Side-chain swaps in a minibinder against a HigB family toxin

The target is a type II toxin-antitoxin system HigB family toxin from Cyanophyceae.

Target sequence: MELIGQYQLRKDAAKYGDTHRTIEAWMRVVEEAEWSNITQVRKTYPSADYVKGRTVFNIKGNSYRLITVIDYSLQIIVYETFLTHAEYDKYQF

Starting binder sequence: QQQQQRIIAQLEELYRRARRSRASRQERAYMLRAIRVMLRRARSGSGDLRELARVIRKIARALRRAQ

This is the structural model for those sequences.
């Protein structure tokens, strides 16, 4: 898929010292993927969740939430925001 | 700045076109959300303008096919 917002994702995730390798791996997987629906996303990332039109990935177990918007027809994934678990509990979709 | 304002205007127009497109409700919802995130990036100055311009053309092409 085409990933939109890589620069901002790297910048936001860099605020946390333990995310770089995991985020780069996630970006590579996404760029090579051709997901058609959330079921296919979950084959790659079993803990991925669909919440109010967003696809949410867990990063570093439960430490972080990576919030995206996927358009399967266009084969794009748009980075929305990168949150700690605590921030995610308060996040307004 | 001039390019930023052009990108914002283009995304706003694409949002209006997507709202009235013949795509399914779900496909429209995905597209509208994607455009909103890109608008936020463009308005805040944090978005890559060349990336946004490329995606604008992709969305515009898809909307023409969905008519």

All structures and effects on binding described here come from computer modelling, not from measurement.

1. Q: What does tryptophan in place of Lys58, on the binder's third helix, do? A: It is predicted to weaken binding greatly. The lysine forms a salt bridge with target Glu2, hydrogen-bonds to the backbone of target Leu74, and lies against that leucine and Ile76. With tryptophan, the binder cannot be placed reliably. A bulky, uncharged ring cannot form the salt bridge, which may explain the result. The starting design remains the template, the best design so far and the basis of the next step.

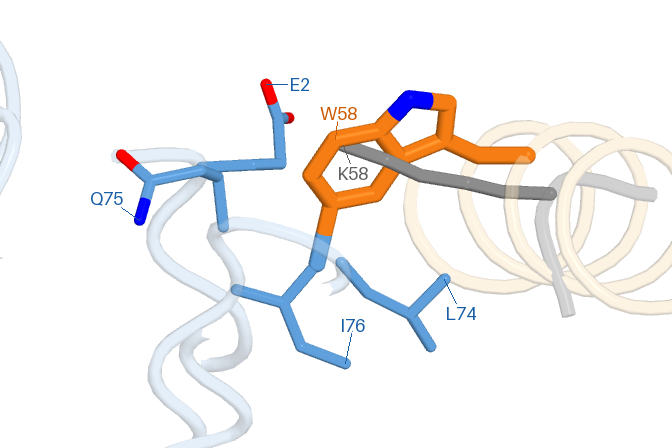
Tryptophan (orange, the new side chain) in place of Lys58 (gray, the old one), with target Glu2, Leu74, Gln75 and Ile76 in blue. Only one of the repeated predictions is pictured each time, with dashes for its possible hydrogen bonds; a bond that most other predictions lack is treated as absent in the text.

2. Q: How does methionine in place of Ala34, on the binder's second helix, fare? A: The modelled interaction gets weaker, so the swap is dropped. Alanine only grazes target Val69, Ile76 and Val78, while methionine presses against target Asp71, Ile76 and Val78. Binder Ser46 gains a hydrogen bond to target Gln8, but binder Lys58 loses its bond to the target backbone. The longer side chain may shift the binder in a spot with little spare room.

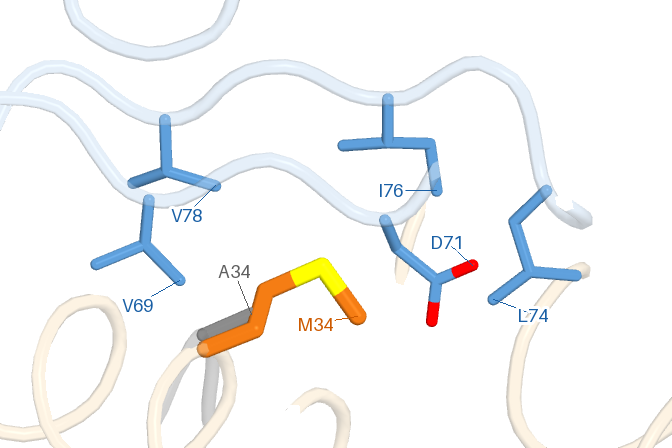
Methionine in place of Ala34, with target Val69, Asp71, Ile76 and Val78.

3. Q: What if the binder takes leucine in place of Tyr30, tryptophan in place of Arg33 and isoleucine in place of Val55? A: This variant is expected to be a far weaker binder and is set aside. In the template, Tyr30 rests on target Tyr50, Asp71 and Tyr72, Arg33 on target Gly53, Arg54 and Val69, and Val55 on target Ile4. No trustworthy arrangement emerges for the variant, and no single swap can be blamed.

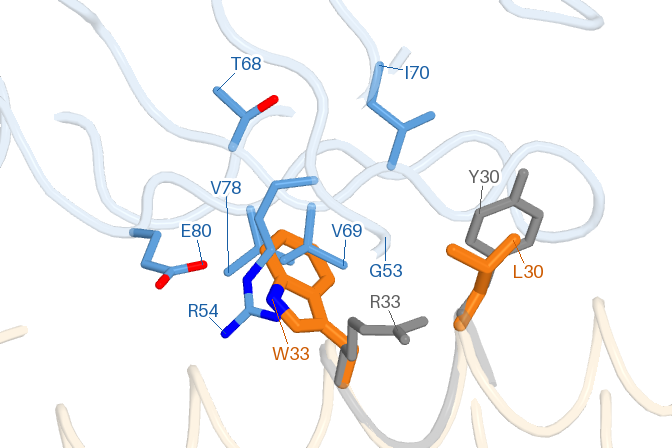
Tryptophan in place of Arg33 and leucine in place of Tyr30, overlaid on the template's pose, with target residues including Gly53, Arg54 and Val69.

4. Q: What about asparagine in place of Arg33, on the binder's second helix? A: The swap is predicted to strengthen binding, and it enters the template. Arginine lies along target Gly53, Arg54 and Val69, holding its positive charge near that of Arg54. Asparagine keeps only the Val69 contact. Relief of repulsion is a plausible reason, though an uncertain one, since binder Arg40 now approaches the same target arginine.

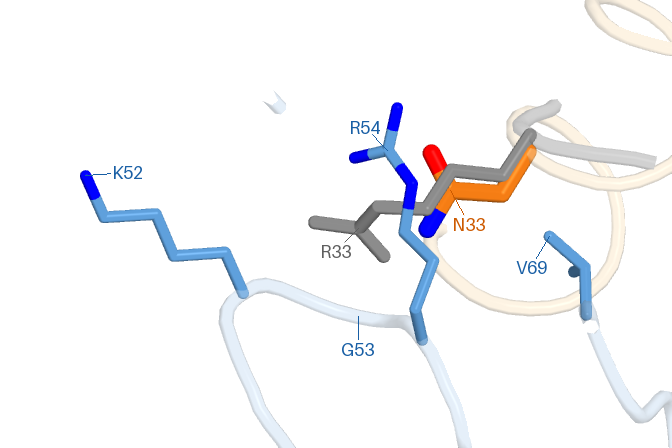
Asparagine in place of Arg33, with target Lys52, Gly53, Arg54 and Val69.

5. Q: What follows from leucine in place of the binder's Lys58? A: The design is predicted to bind much worse, and lysine stays. Leucine could in principle suit target Leu74 and Ile76, but its side chain offers neither the salt bridge to target Glu2 nor a hydrogen bond, and the binder's placement becomes uncertain. Together with step 1, this suggests that the charged tip matters.

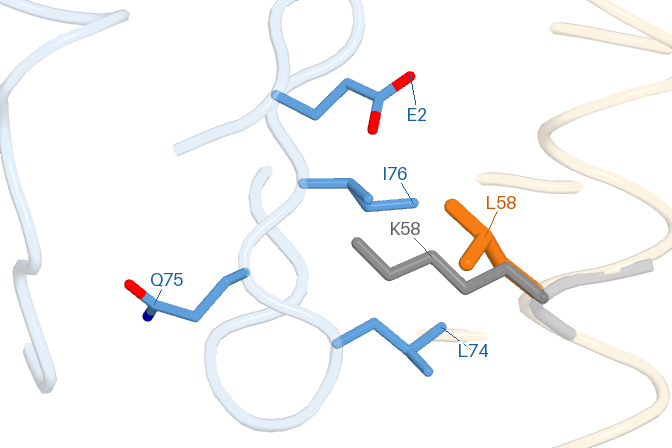
Leucine in place of Lys58, with target Glu2, Leu74, Gln75 and Ile76.

6. Q: How does the binder respond to aspartate in place of Glu27, glycine in place of Ala29 and methionine in place of Ile59? A: Predicted binding is about the same, and none of the swaps is kept. Position 27 loses a faint contact with target Asp71, and position 29 has no lasting partner either way. Methionine sits more fully against target Leu74 than isoleucine does, without a net gain for the group.

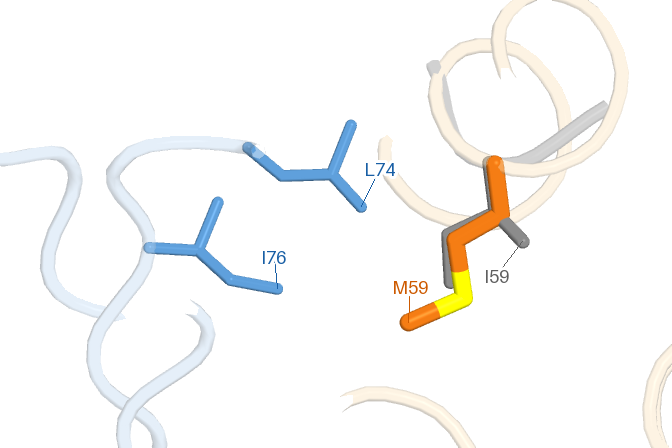
Methionine in place of Ile59, with target Leu74 and Ile76.

7. Q: What does serine in place of the binder's Glu27 do? A: The modelled interaction hardly changes, so the template stands. Both side chains only brush target Asp71, which suggests that this second-helix position contributes little.

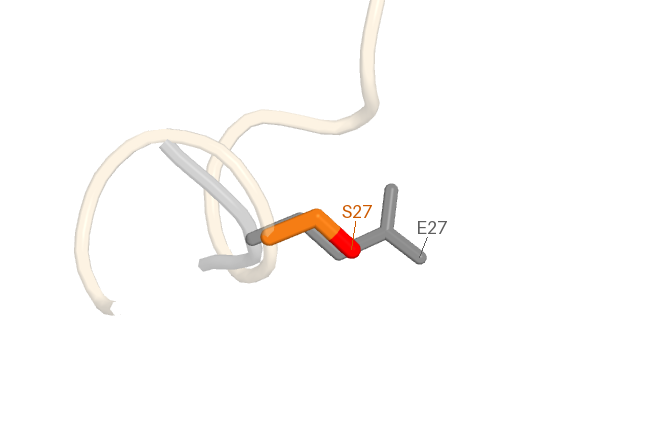
Serine in place of Glu27, with no target residue near enough to draw.

8. Q: What if the binder has glutamate in place of Tyr30, glutamine in place of Glu51 and lysine in place of Ala62? A: Together they are predicted to boost binding, and all three join Asn33 in the template. Position 30 trades the ring's contacts for a hydrogen bond to target Tyr50. On the third helix, Gln51 stays against target Ile4 and hydrogen-bonds to target Glu2 and the Leu3 backbone, instead of the Gly5 backbone. Where alanine only skims target Leu74, Lys62 lies against it, forms a salt bridge with target Asp71 and hydrogen-bonds to target Ser73. A neutral amide and a positive charge seem well suited to these acidic neighbours, but the step does not separate the swaps' contributions.

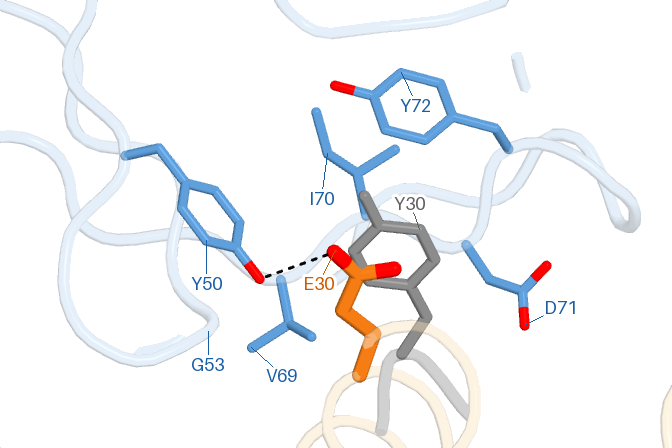
Glutamate in place of Tyr30, with target residues including Tyr50, Asp71 and Tyr72.

9. Q: How does valine in place of Leu14, on the binder's first helix, fare? A: It is expected to bind about equally well and is not adopted. Neither side chain makes lasting contact with the target.

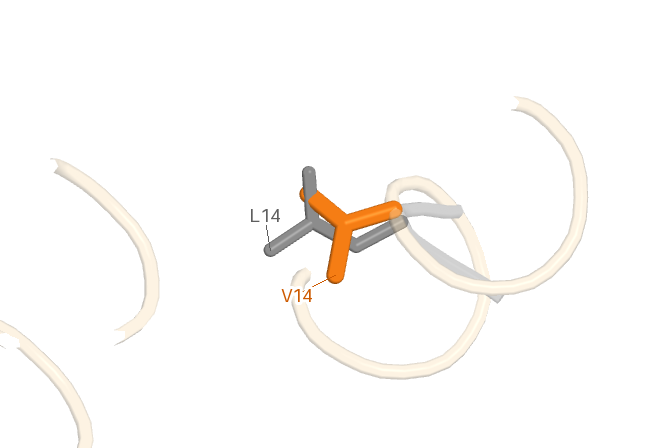
Valine in place of Leu14, with no target residue near enough to draw.

10. Q: What happens with tyrosine in place of the binder's Asn33? A: The modelled interaction gets much weaker, and asparagine stays. Tyrosine keeps the contact with target Val69 and adds target Gly53 and Arg54, so lost contacts do not explain the result. A rigid ring may fit poorly where a small or flexible side chain can adapt.

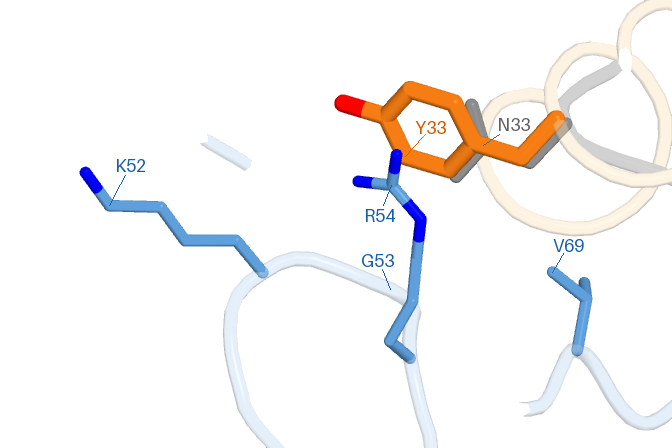
Tyrosine in place of Asn33, with target Lys52, Gly53, Arg54 and Val69.

11. Q: What comes of alanine in place of Arg41, valine in place of Leu52 and alanine in place of Arg65 in the binder? A: The set is predicted to diminish binding and is discarded. Arg41, on the second helix, leans on target Gln8 and Tyr79 and hydrogen-bonds to the backbone of target Tyr79 and Glu80. Alanine does none of this. Binder Leu52 has only a slight contact with target Ile4 to lose, and position 65 has no steady one. Losing Arg41 is thus the likeliest cause, though it is not tested alone and other contacts shift too.

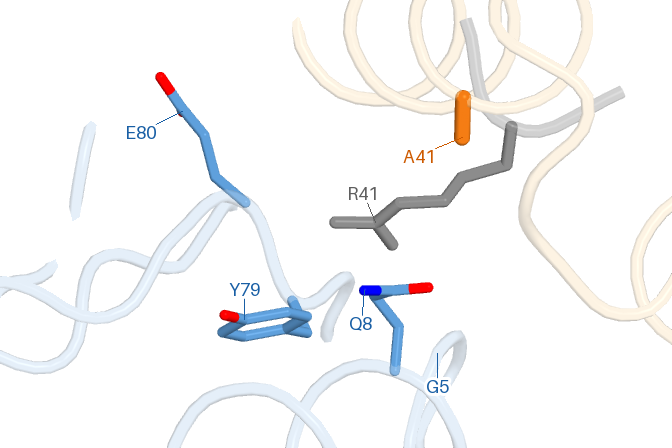
Alanine in place of Arg41, with target Gly5, Gln8, Tyr79 and Glu80.

12. Q: What does glycine in place of the binder's Ala29 do by itself? A: Predicted binding holds steady, and the template is unchanged. As in step 6, neither residue engages the target.

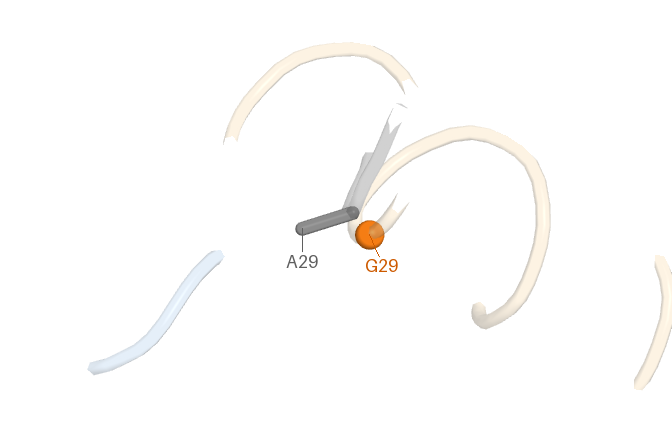
Glycine in place of Ala29, with no target residue near enough to draw.

13. Q: What about arginine in place of the binder's Asn33? A: The design is predicted to bind about as well, and asparagine is retained. Arginine touches target Val69 and Gly53 and hydrogen-bonds to the latter's backbone. Meanwhile, binder Glu30 moves its hydrogen bond from target Tyr50 to the Tyr72 backbone, nearing the like charge of target Asp71. This time the arginine's charge is not close to target Arg54, so the advantage in step 4 may depend on the surrounding residues.

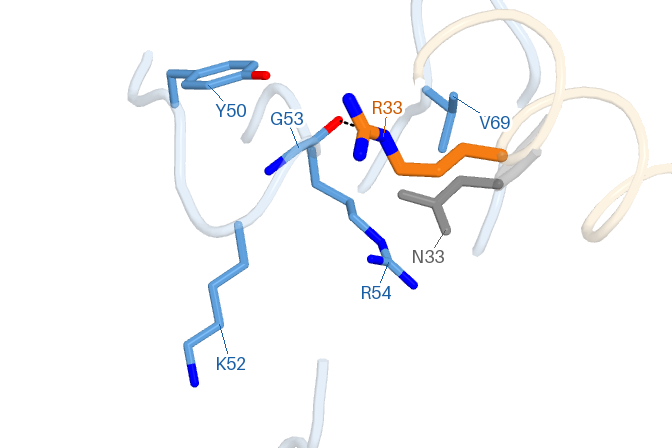
Arginine in place of Asn33, with target residues including Gly53, Arg54 and Val69.

14. Q: How does threonine in place of Ser46, in a binder loop, fare? A: The modelled interaction stays much the same, and serine remains. Serine grazes target Tyr7 and Gln8, and threonine only Gln8. Binder Ala34 settles against target Val69 with no evident benefit.

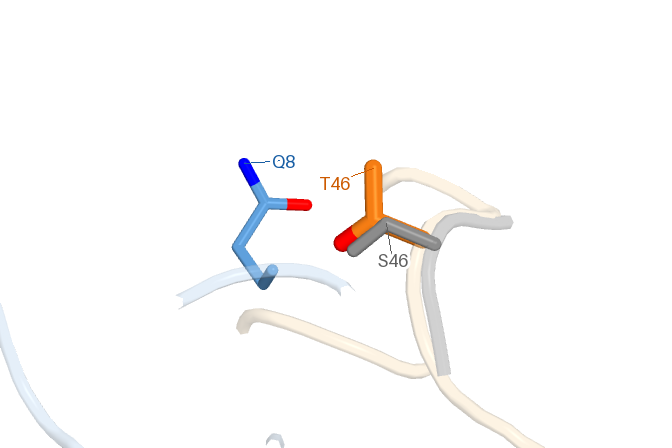
Threonine in place of Ser46, with target Gln8.

15. Q: What if the binder carries glutamate in place of Met38, alanine in place of Ser46 and tyrosine in place of Lys62? A: These swaps are predicted to weaken binding sharply, and none is carried forward. The complex cannot be modelled with confidence, so only the old contacts offer clues. Glutamate would put a charge where methionine meets the hydrophobic target Ile4, and tyrosine cannot keep lysine's salt bridge with target Asp71. Either could be costly, but the effects are not separated.

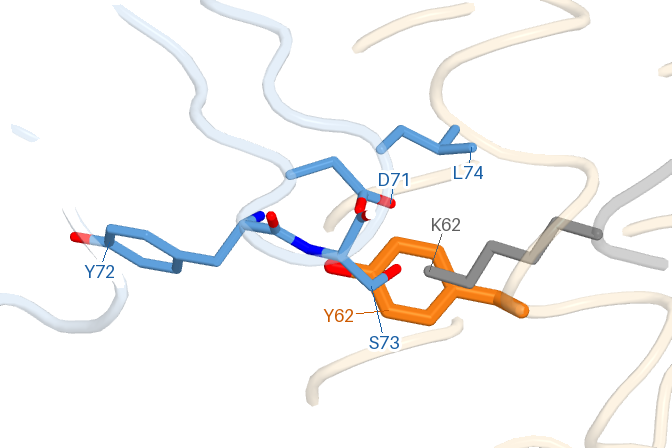
Tyrosine in place of Lys62, overlaid on the template's pose, with target Asp71, Tyr72, Ser73 and Leu74.

16. Q: What follows from isoleucine in place of the binder's Glu30? A: Binding is expected to be about unchanged, so glutamate stays. The hydrogen bond to target Tyr50 gives way to contact with target Asp71. Elsewhere, binder Met38 leaves target Ile4 and binder Arg36 nears target Arg54. The Tyr50 bond appears to be replaceable.

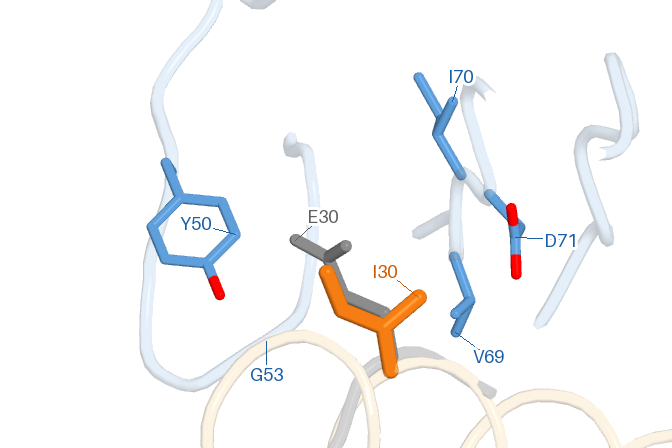
Isoleucine in place of Glu30, with target residues including Tyr50, Val69 and Asp71.

17. Q: What does arginine in place of Val37, on the binder's second helix, do? A: The variant is expected to be a much weaker binder, and valine is kept. Both side chains rest on target Val78 and Glu80, and arginine even adds a salt bridge to Glu80. However, it also comes near the positive target Arg54, while binder Arg41 loses its contact with target Gln8 and its hydrogen bond to the Glu80 backbone. Repulsion and crowding probably outweigh the new bridge.

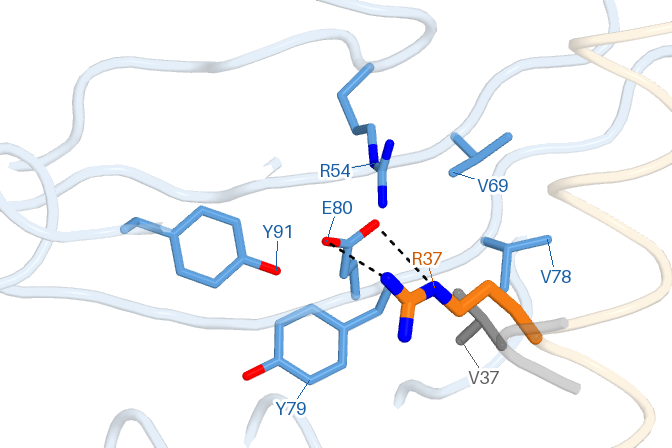
Arginine in place of Val37, with target residues including Arg54, Val78 and Glu80.

18. Q: What happens with glycine in place of the binder's Glu30? A: The design is predicted to bind worse, and the swap is dropped. Glycine loses the hydrogen bond to target Tyr50 and scarcely reaches target Val69. Since isoleucine gives up that bond without penalty, the likelier causes are the absence of any side chain at the interface or glycine's tendency to loosen a helix.

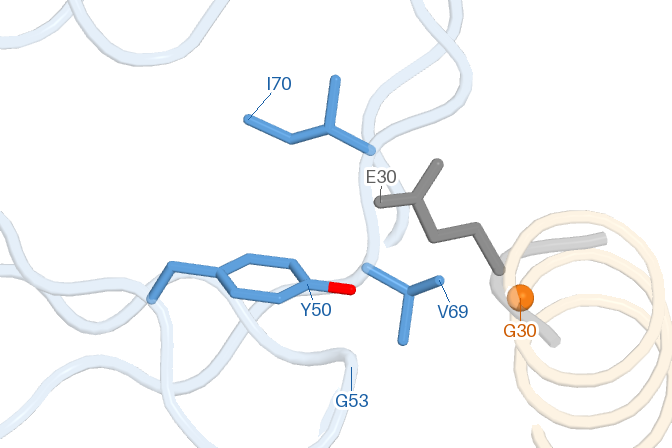
Glycine in place of Glu30, with target Tyr50, Gly53, Val69 and Ile70.

The best design overall is the template from step 8, with glutamate in place of Tyr30, asparagine in place of Arg33, glutamine in place of Glu51 and lysine in place of Ala62. It is predicted to bind far better than the starting design, and its interface is modelled with confidence.

Final binder sequence: QQQQQRIIAQLEELYRRARRSRASRQERAEMLNAIRVMLRRARSGSGDLRQLARVIRKIARKLRRAQ

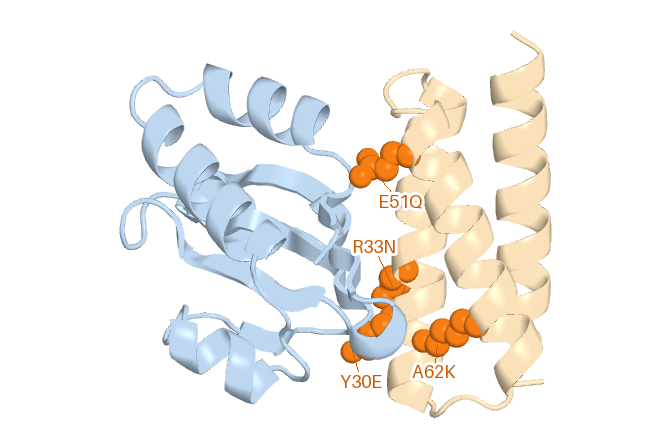
The whole final complex, with the target in pale blue, the binder in pale orange and the side chains that differ from the start as orange spheres.

For this target, the predictions favor an interface carried by the binder's second and third helices. On the third, they favor positive side chains facing the target's acids: Arg54 and Lys58 toward target Glu2, and Lys62 toward target Asp71. The evidence is most direct for Lys58. Binder Gln51 adds hydrogen bonds and, with binder Val55 and Met38, covers target Ile4.

On the second helix, they favor a small residue at 34, a compact hydrophobic one at 37, and probably arginine at 41 to reach the backbone of target Tyr79 and Glu80. Position 30 accepts glutamate or isoleucine, and position 33 suits asparagine, with arginine comparable in the final setting. The predictions argue against hydrophobic replacements at 58, an aromatic ring at 33, methionine at 34, arginine at 37 and glycine at 30, even where such a swap adds contacts.